A tryptophan on a target helix, with a methionine one turn away, marked this site on the putative pre-16S rRNA nuclease of Caulobacter vibrioides. The starting design was a 69-residue minibinder that addressed the site with two helices. Every structure and effect described here came from comparing computed models, and none was measured.

Target sequence: MPVLDIEDFADALPQYAAVVGLDPGEKTIGVAVSDVTRTVASPLALIEKTKFSKDAEQLFKLMDSRGAVAIVIGLPMNMDGTEGVRCQSNRALGRNLLRLKPDLPITFWDERLSTAAVTRVLIDEHDISRKRRDEVVDKMAAGWILQGALERLRGL

Starting binder: NPASIEELELMIEEVKELIKIAKELMEELEKDGMKSEQDRQFYSNLKEVSKYYKRQLKRLEKMLEEAKQ

Co-folded model of the target and the binder:
Amino acid sequence: MPVLDIEDFADALPQYAAVVGLDPGEKTIGVAVSDVTRTVASPLALIEKTKFSKDAEQLFKLMDSRGAVAIVIGLPMNMDGTEGVRCQSNRALGRNLLRLKPDLPITFWDERLSTAAVTRVLIDEHDISRKRRDEVVDKMAAGWILQGALERLRGL
Amino acid sequence: NPASIEELELMIEEVKELIKIAKELMEELEKDGMKSEQDRQFYSNLKEVSKYYKRQLKRLEKMLEEAKQ
């Protein structure tokens, strides 16, 4: 199954099941989860990146624990609408997850369409108490990405 | 199955913790005087983040109330 556009993603979802949102970074993957009605996104976890197979195993355990059946991956698009290296890396993550689970519904979410831009500014501009700020920012970013996608899904 | 009481309570606690951390960071910035433009921008961003998750908390609390009926 290819990665789905948002409309086909919505059609693939059962009536009641959570979805997760991913904010992949250099060293971590921020994970958020929805409730089963997909009304509210909440930050869930940070996965420290090691090997893809181990990262995916952690992700699938988190999904199973919350009854999540599908994945939204953030795309940090350039302001002119082009994709940089980070977007290509995030698309590769989606392809690799589909190799493990070919029927897994996966869509991308343009981060410019949510409040995630605020989170990116926090990450890029501060060194002070870096671990504590990184913890807050990474958890919140995945939640904003997912919430933006949930609001689009509600509007379809 | 609609969201359970247990699921909603878990999500509420997760959001409350984030609001608390954002508030603590804002208080640290206020104590330090926010003399740089970067600190003022970070404070403004934390304020918007706090407002956002306070709205999400109200939505979750409403869902919890409805689930208990």

The binder's first helix ran from target D35 and R66, past P43, to V136 and R132. Its second covered the methionine and tryptophan, M140 and W144, and continued toward V40. Each variant was built on the baseline, meaning the best design so far, and compared with it.

## Variant 1: L10I

Binder L10, in the first helix, rested against target R66. With L10I made, predicted binding was comparable. Isoleucine only grazed R66, and binder M11 lost contact with target S34, suggesting that neither contact was decisive. The baseline kept L10.

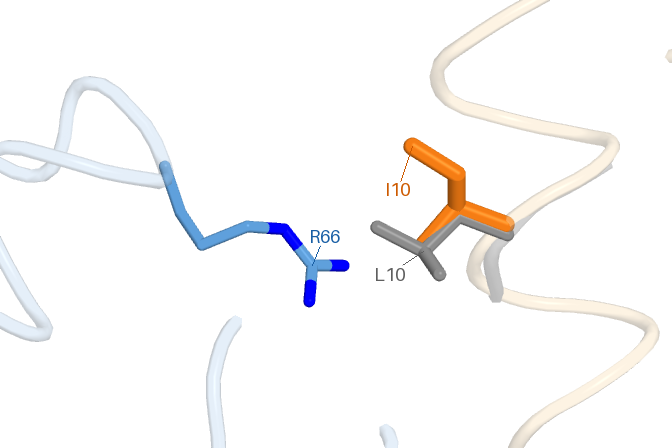
L10I beside target R66, with the old side chain gray, the new one orange and the target blue. Each close-up shows one of several predicted models, with close polar atoms joined by dashes; the discussion ignores those that don't recur across predictions.

## Variant 2: L25I/V49L

Binder L25, in the first helix, touched target V136, while V49, in the second, lay against target M140 and W144. Adding L25I/V49L was expected to tighten binding, and both were carried forward. I25 additionally reached target R133, L49 kept the same partners, and binder Y53 gained a hydrogen bond to the W144 backbone. Leucine may have filled the hydrophobic patch better, but neither substitution was tested alone.

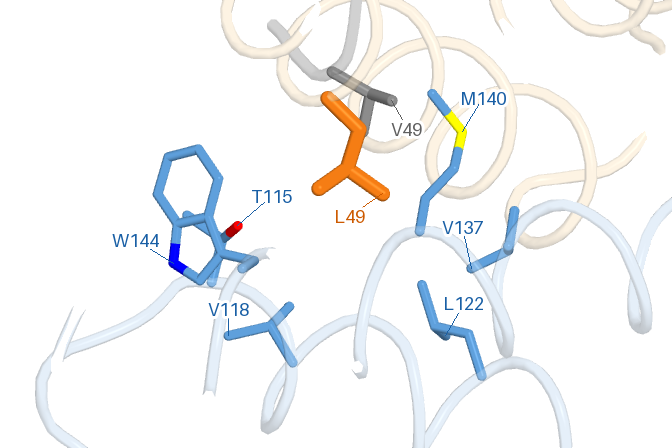
V49L with target residues including V118, M140 and W144.

## Variant 3: Y52F

Binder Y52, in the second helix, leaned on target W144 and Q147. Relative to the baseline, Y52F made the modelled interaction stronger and was retained. Phenylalanine kept those partners and added target G143, while binder Y53 and Q56 gained hydrogen bonds to the target backbone at G143 and A41, respectively. Removing the hydroxyl probably let the ring and its neighbours settle closer.

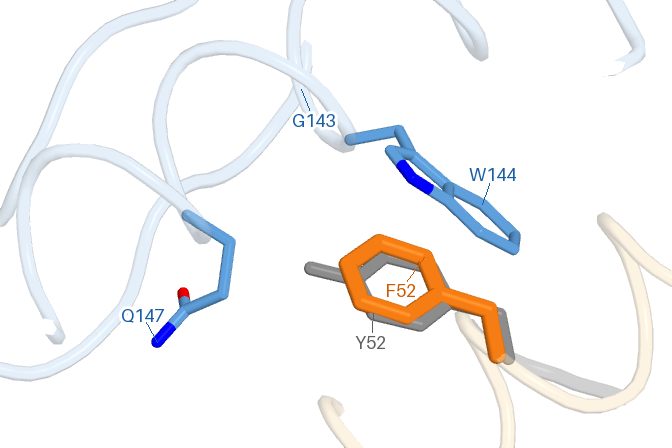
Y52F with target G143, W144 and Q147.

## Variant 4: A3F/Q56R

Binder A3, in the N-terminal loop, brushed target D35, V36 and T37. Binder Q56 lay against target V40 and hydrogen-bonded to Q147 and the A41 backbone. Following A3F/Q56R, predicted binding was severely impaired, and the pair was dropped. The binder could not be placed reliably. Arginine may have been too long for the glutamine's polar niche, although A3F could also have been responsible.

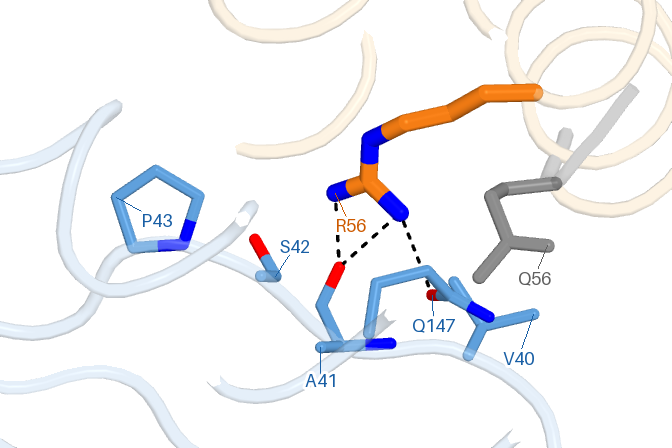
Q56R with target residues including V40, A41 and Q147.

## Variant 5: A22V/D39E

Binder A22 touched target M140 from the first helix, and D39 skimmed target R130 and R133 from the second. The A22V/D39E binder was a weaker predicted hit than the baseline and was set aside. V22 still met M140 and E39 grazed only R130, but binder L46 lost its contact with M140. Valine may have crowded the methionine, though its effect was not isolated.

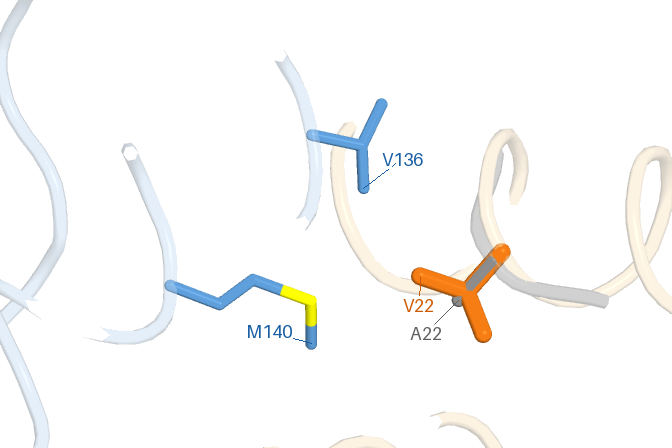
A22V with target V136 and M140.

## Variant 6: E14Y

Binder E14, in the first helix, formed a salt bridge with target R66. With E14Y made, binding was predicted to be far poorer, so E14 stayed. No dependable arrangement of the complex emerged. Losing the charge pair, inserting a bulky ring, or both could explain this.

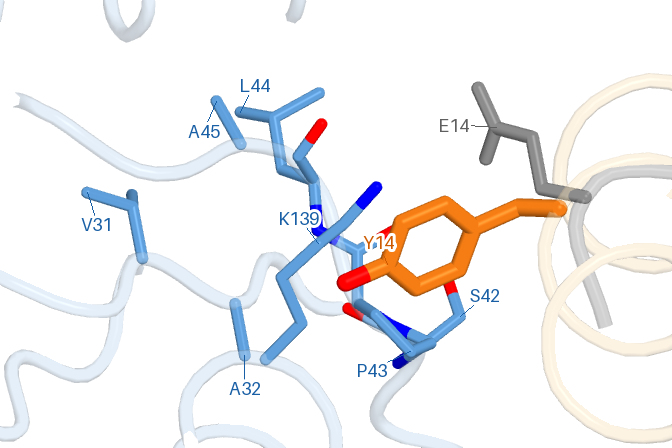
E14Y laid onto the earlier design's pose, near target S42, P43, L44 and K139.

## Variant 7: Q56N

Binder Q56, in the second helix, linked target V40, A41 and Q147. Introducing Q56N was expected to leave binding about the same, and it was not adopted. Asparagine stopped packing against Q147 but preserved the hydrogen bonds, and binder E14 gained one to target S42. The shorter amide apparently did much the same job.

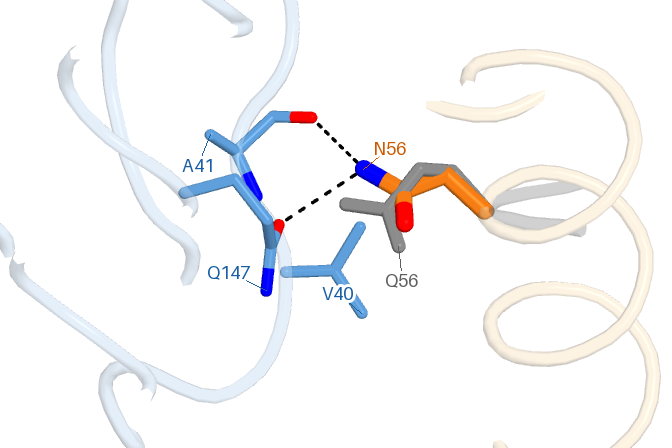
Q56N with target V40, A41 and Q147.

## Variant 8: F52L

Binder F52 covered target G143, W144 and Q147. Relative to the baseline, F52L weakened the computed interaction and was discarded. Leucine reached only W144. Its neighbours made some new contacts, but binder L46 lost target M140 and binder L49 lost W144. A smaller, branched side chain probably could not replace the ring's broad face.

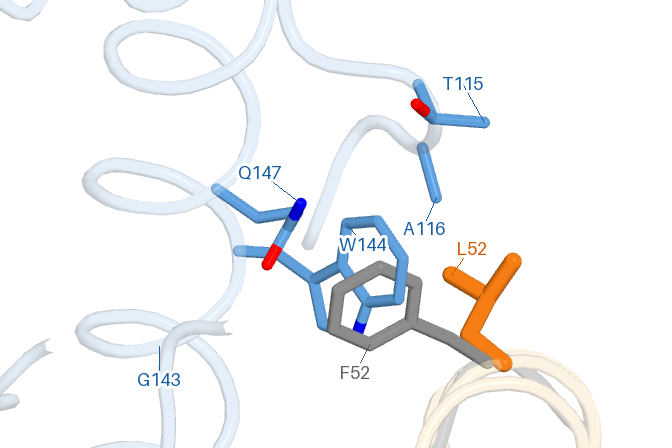
F52L with target residues including G143, W144 and Q147.

## Variant 9: N1H/Q56N

Binder N1 made only glancing contact with target Y16 and V36, while Q56 hydrogen-bonded to target A41 and Q147. Following N1H/Q56N, modelled binding was essentially unchanged, and the baseline stood. Histidine remained just as peripheral, and asparagine again preserved the hydrogen bonds, consistent with its neutral effect alone.

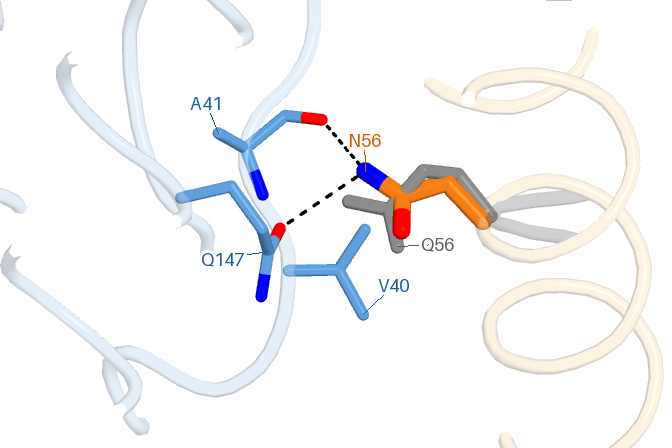
Q56N beside target V40, A41 and Q147.

## Variant 10: E7F/E24D

In the first helix, binder E7 touched target D35 and V36 and hydrogen-bonded to the V36 backbone, while E24 formed a salt bridge with target R132. The E7F/E24D binder was a weaker predicted hit and was not kept. F7 met V36 and R66 without the hydrogen bond, binder L10 lost R66, and D24 found no stable partner. Either substitution could have caused the decline, since each removed a polar interaction.

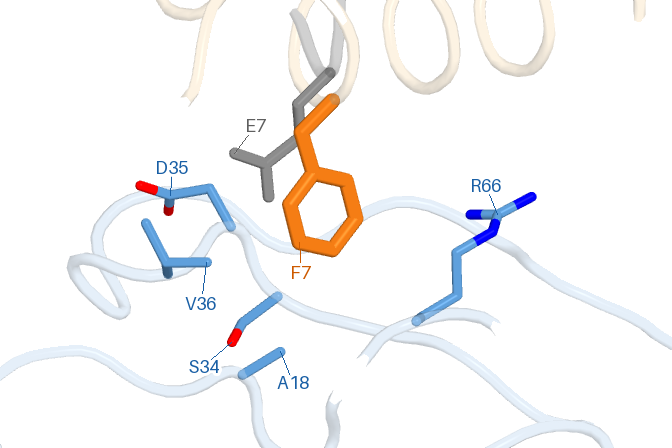
E7F with target residues including D35, V36 and R66.

## Variant 11: E24Q

Binder E24 paired its charge with target R132. With E24Q made, predicted binding was comparable, and E24 remained. Glutamine hydrogen-bonded to the same arginine, suggesting that a neutral polar group of equal reach was sufficient.

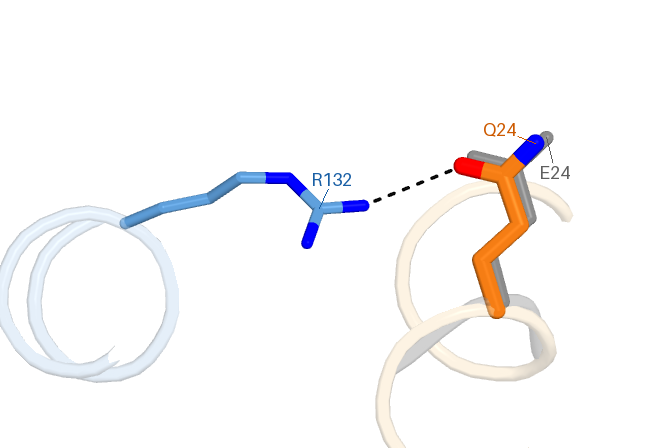
E24Q with target R132.

## Variant 12: E14L/Y53F

Binder E14 paired with target R66. Binder Y53 lay against target P43 and M140 and hydrogen-bonded to the backbone of M140, G143 and W144. Adding E14L/Y53F was expected to weaken binding greatly, and both were rejected. The prediction gave no trustworthy placement. Losing the carboxylate and the tyrosine hydroxyl probably removed anchors from both helices, but their shares could not be separated.

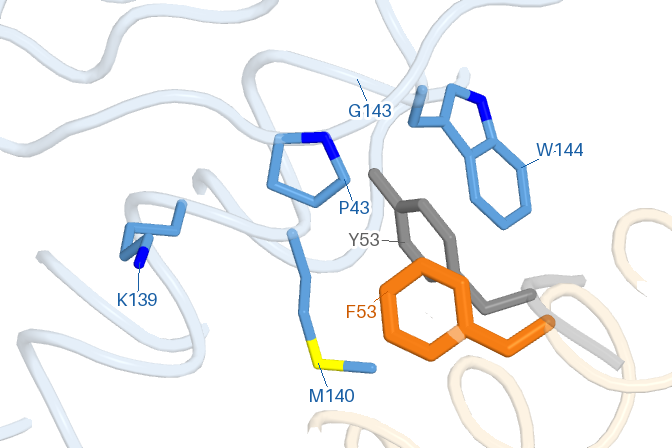
Y53F laid onto the earlier design's pose, near target P43, M140, G143 and W144.

## Variant 13: R59M

Binder R59, late in the second helix, touched target V40 and formed a salt bridge with E151. Relative to the baseline, R59M made the modelled interaction neither stronger nor weaker, so R59 stayed. Methionine lay against target T39 and V40, and this packing may have offset the lost salt bridge.

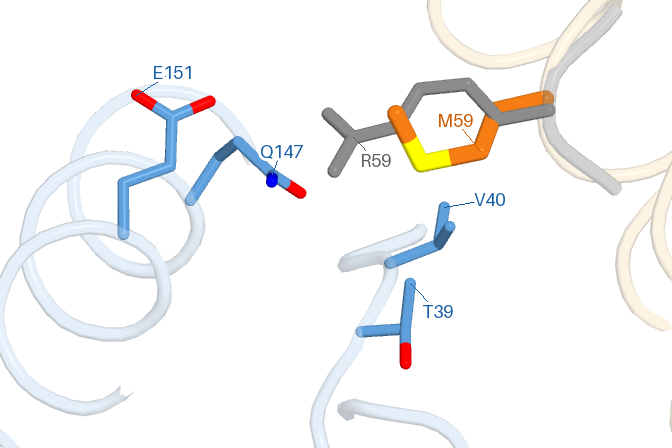
R59M with target T39, V40, Q147 and E151.

## Variant 14: F52R

Binder F52 still spanned target G143, W144 and Q147. Following F52R, the complex showed impaired predicted binding, and F52 was kept. Arginine touched target A116 and W144 but left G143 and Q147, and neighbouring contacts shifted as they had with leucine. That shared pattern pointed to loss of the ring as the likely cause.

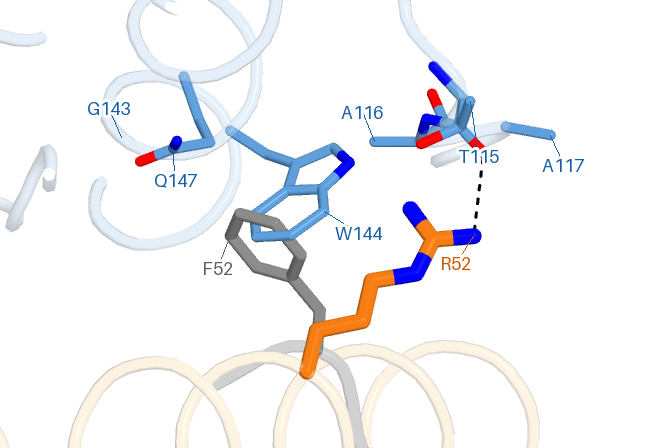
F52R with target residues including A116, G143, W144 and Q147.

## Variant 15: L18I

Binder L18, midway along the first helix, sat against target P43 and M140. The L18I binder was a stronger predicted hit and became the baseline. Isoleucine kept those partners and added target V136 and K139, while binder M11 picked up target S34. Branching nearer the backbone seemingly suited this largely nonpolar surface.

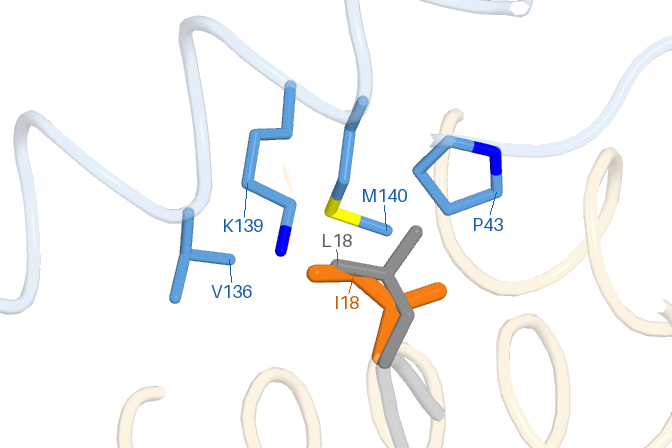
L18I with target P43, V136, K139 and M140.

## Variant 16: D32E/N45M

Binder D32, in the first helix, scarcely reached target R133, while N45, in the second, touched and hydrogen-bonded to target T119. With D32E/N45M made, binding was predicted to be better, and both were retained. E32 formed a salt bridge with R133, and M45 settled against target R120, V121 and V137. Binder E48 now touched target V118 and hydrogen-bonded to the T119 backbone. Longer acidic reach and added nonpolar packing were both plausible, unseparated causes.

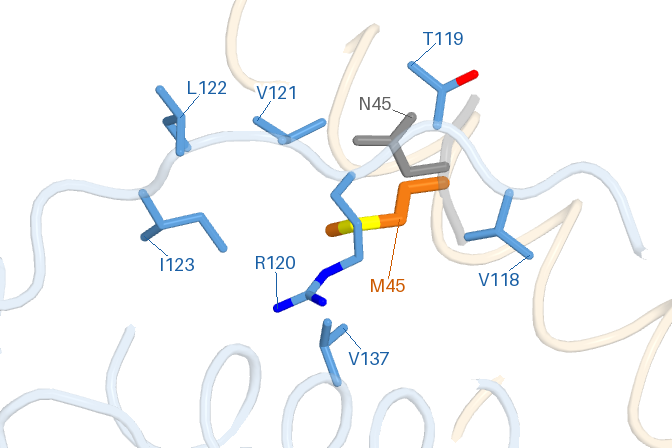
N45M with target residues including T119, R120, V121 and V137.

## What this target wanted

The best design carried L18I/L25I/D32E/N45M/V49L/Y52F. It was predicted to bind far better than the start, with a confidently modelled interface.

Final binder: NPASIEELELMIEEVKEIIKIAKEIMEELEKEGMKSEQDRQFYSMLKELSKFYKRQLKRLEKMLEEAKQ

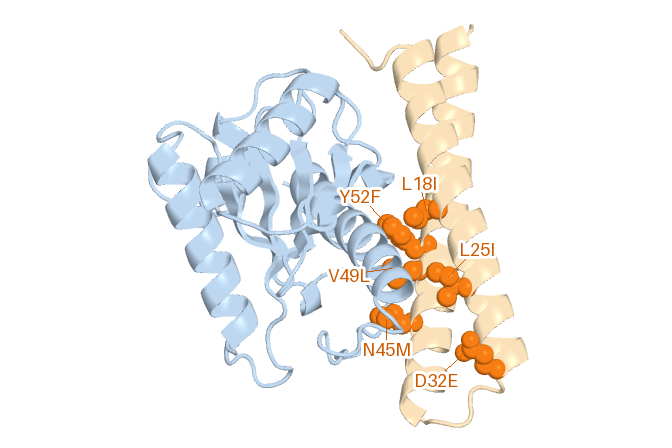
The final complex, with the target pale blue, the binder pale orange and side chains differing from the start as orange spheres.

The predictions favored a closely fitted hydrophobic centre around target M140 and W144. Binder position 52 did best with phenylalanine, ahead of tyrosine, leucine and arginine, and position 18 preferred isoleucine to leucine. Binder I25 with L49, and E32 with M45, were favored as pairs, extending the interface toward target R133 and the loop around V121.

Around that centre, the predictions favored keeping the binder's polar anchors: glutamate at 14, facing target R66, and an amide at 56, facing target A41 and Q147. Keeping binder Y53 and E7 also looked prudent, though each was changed only alongside another substitution. Positions 1, 10, 24 and 59 tolerated histidine, isoleucine, glutamine and methionine, respectively. The clearest things to avoid were tyrosine at 14 and loss of the ring at 52, with less certain warnings against arginine at 56, valine at 22 and aspartate at 24.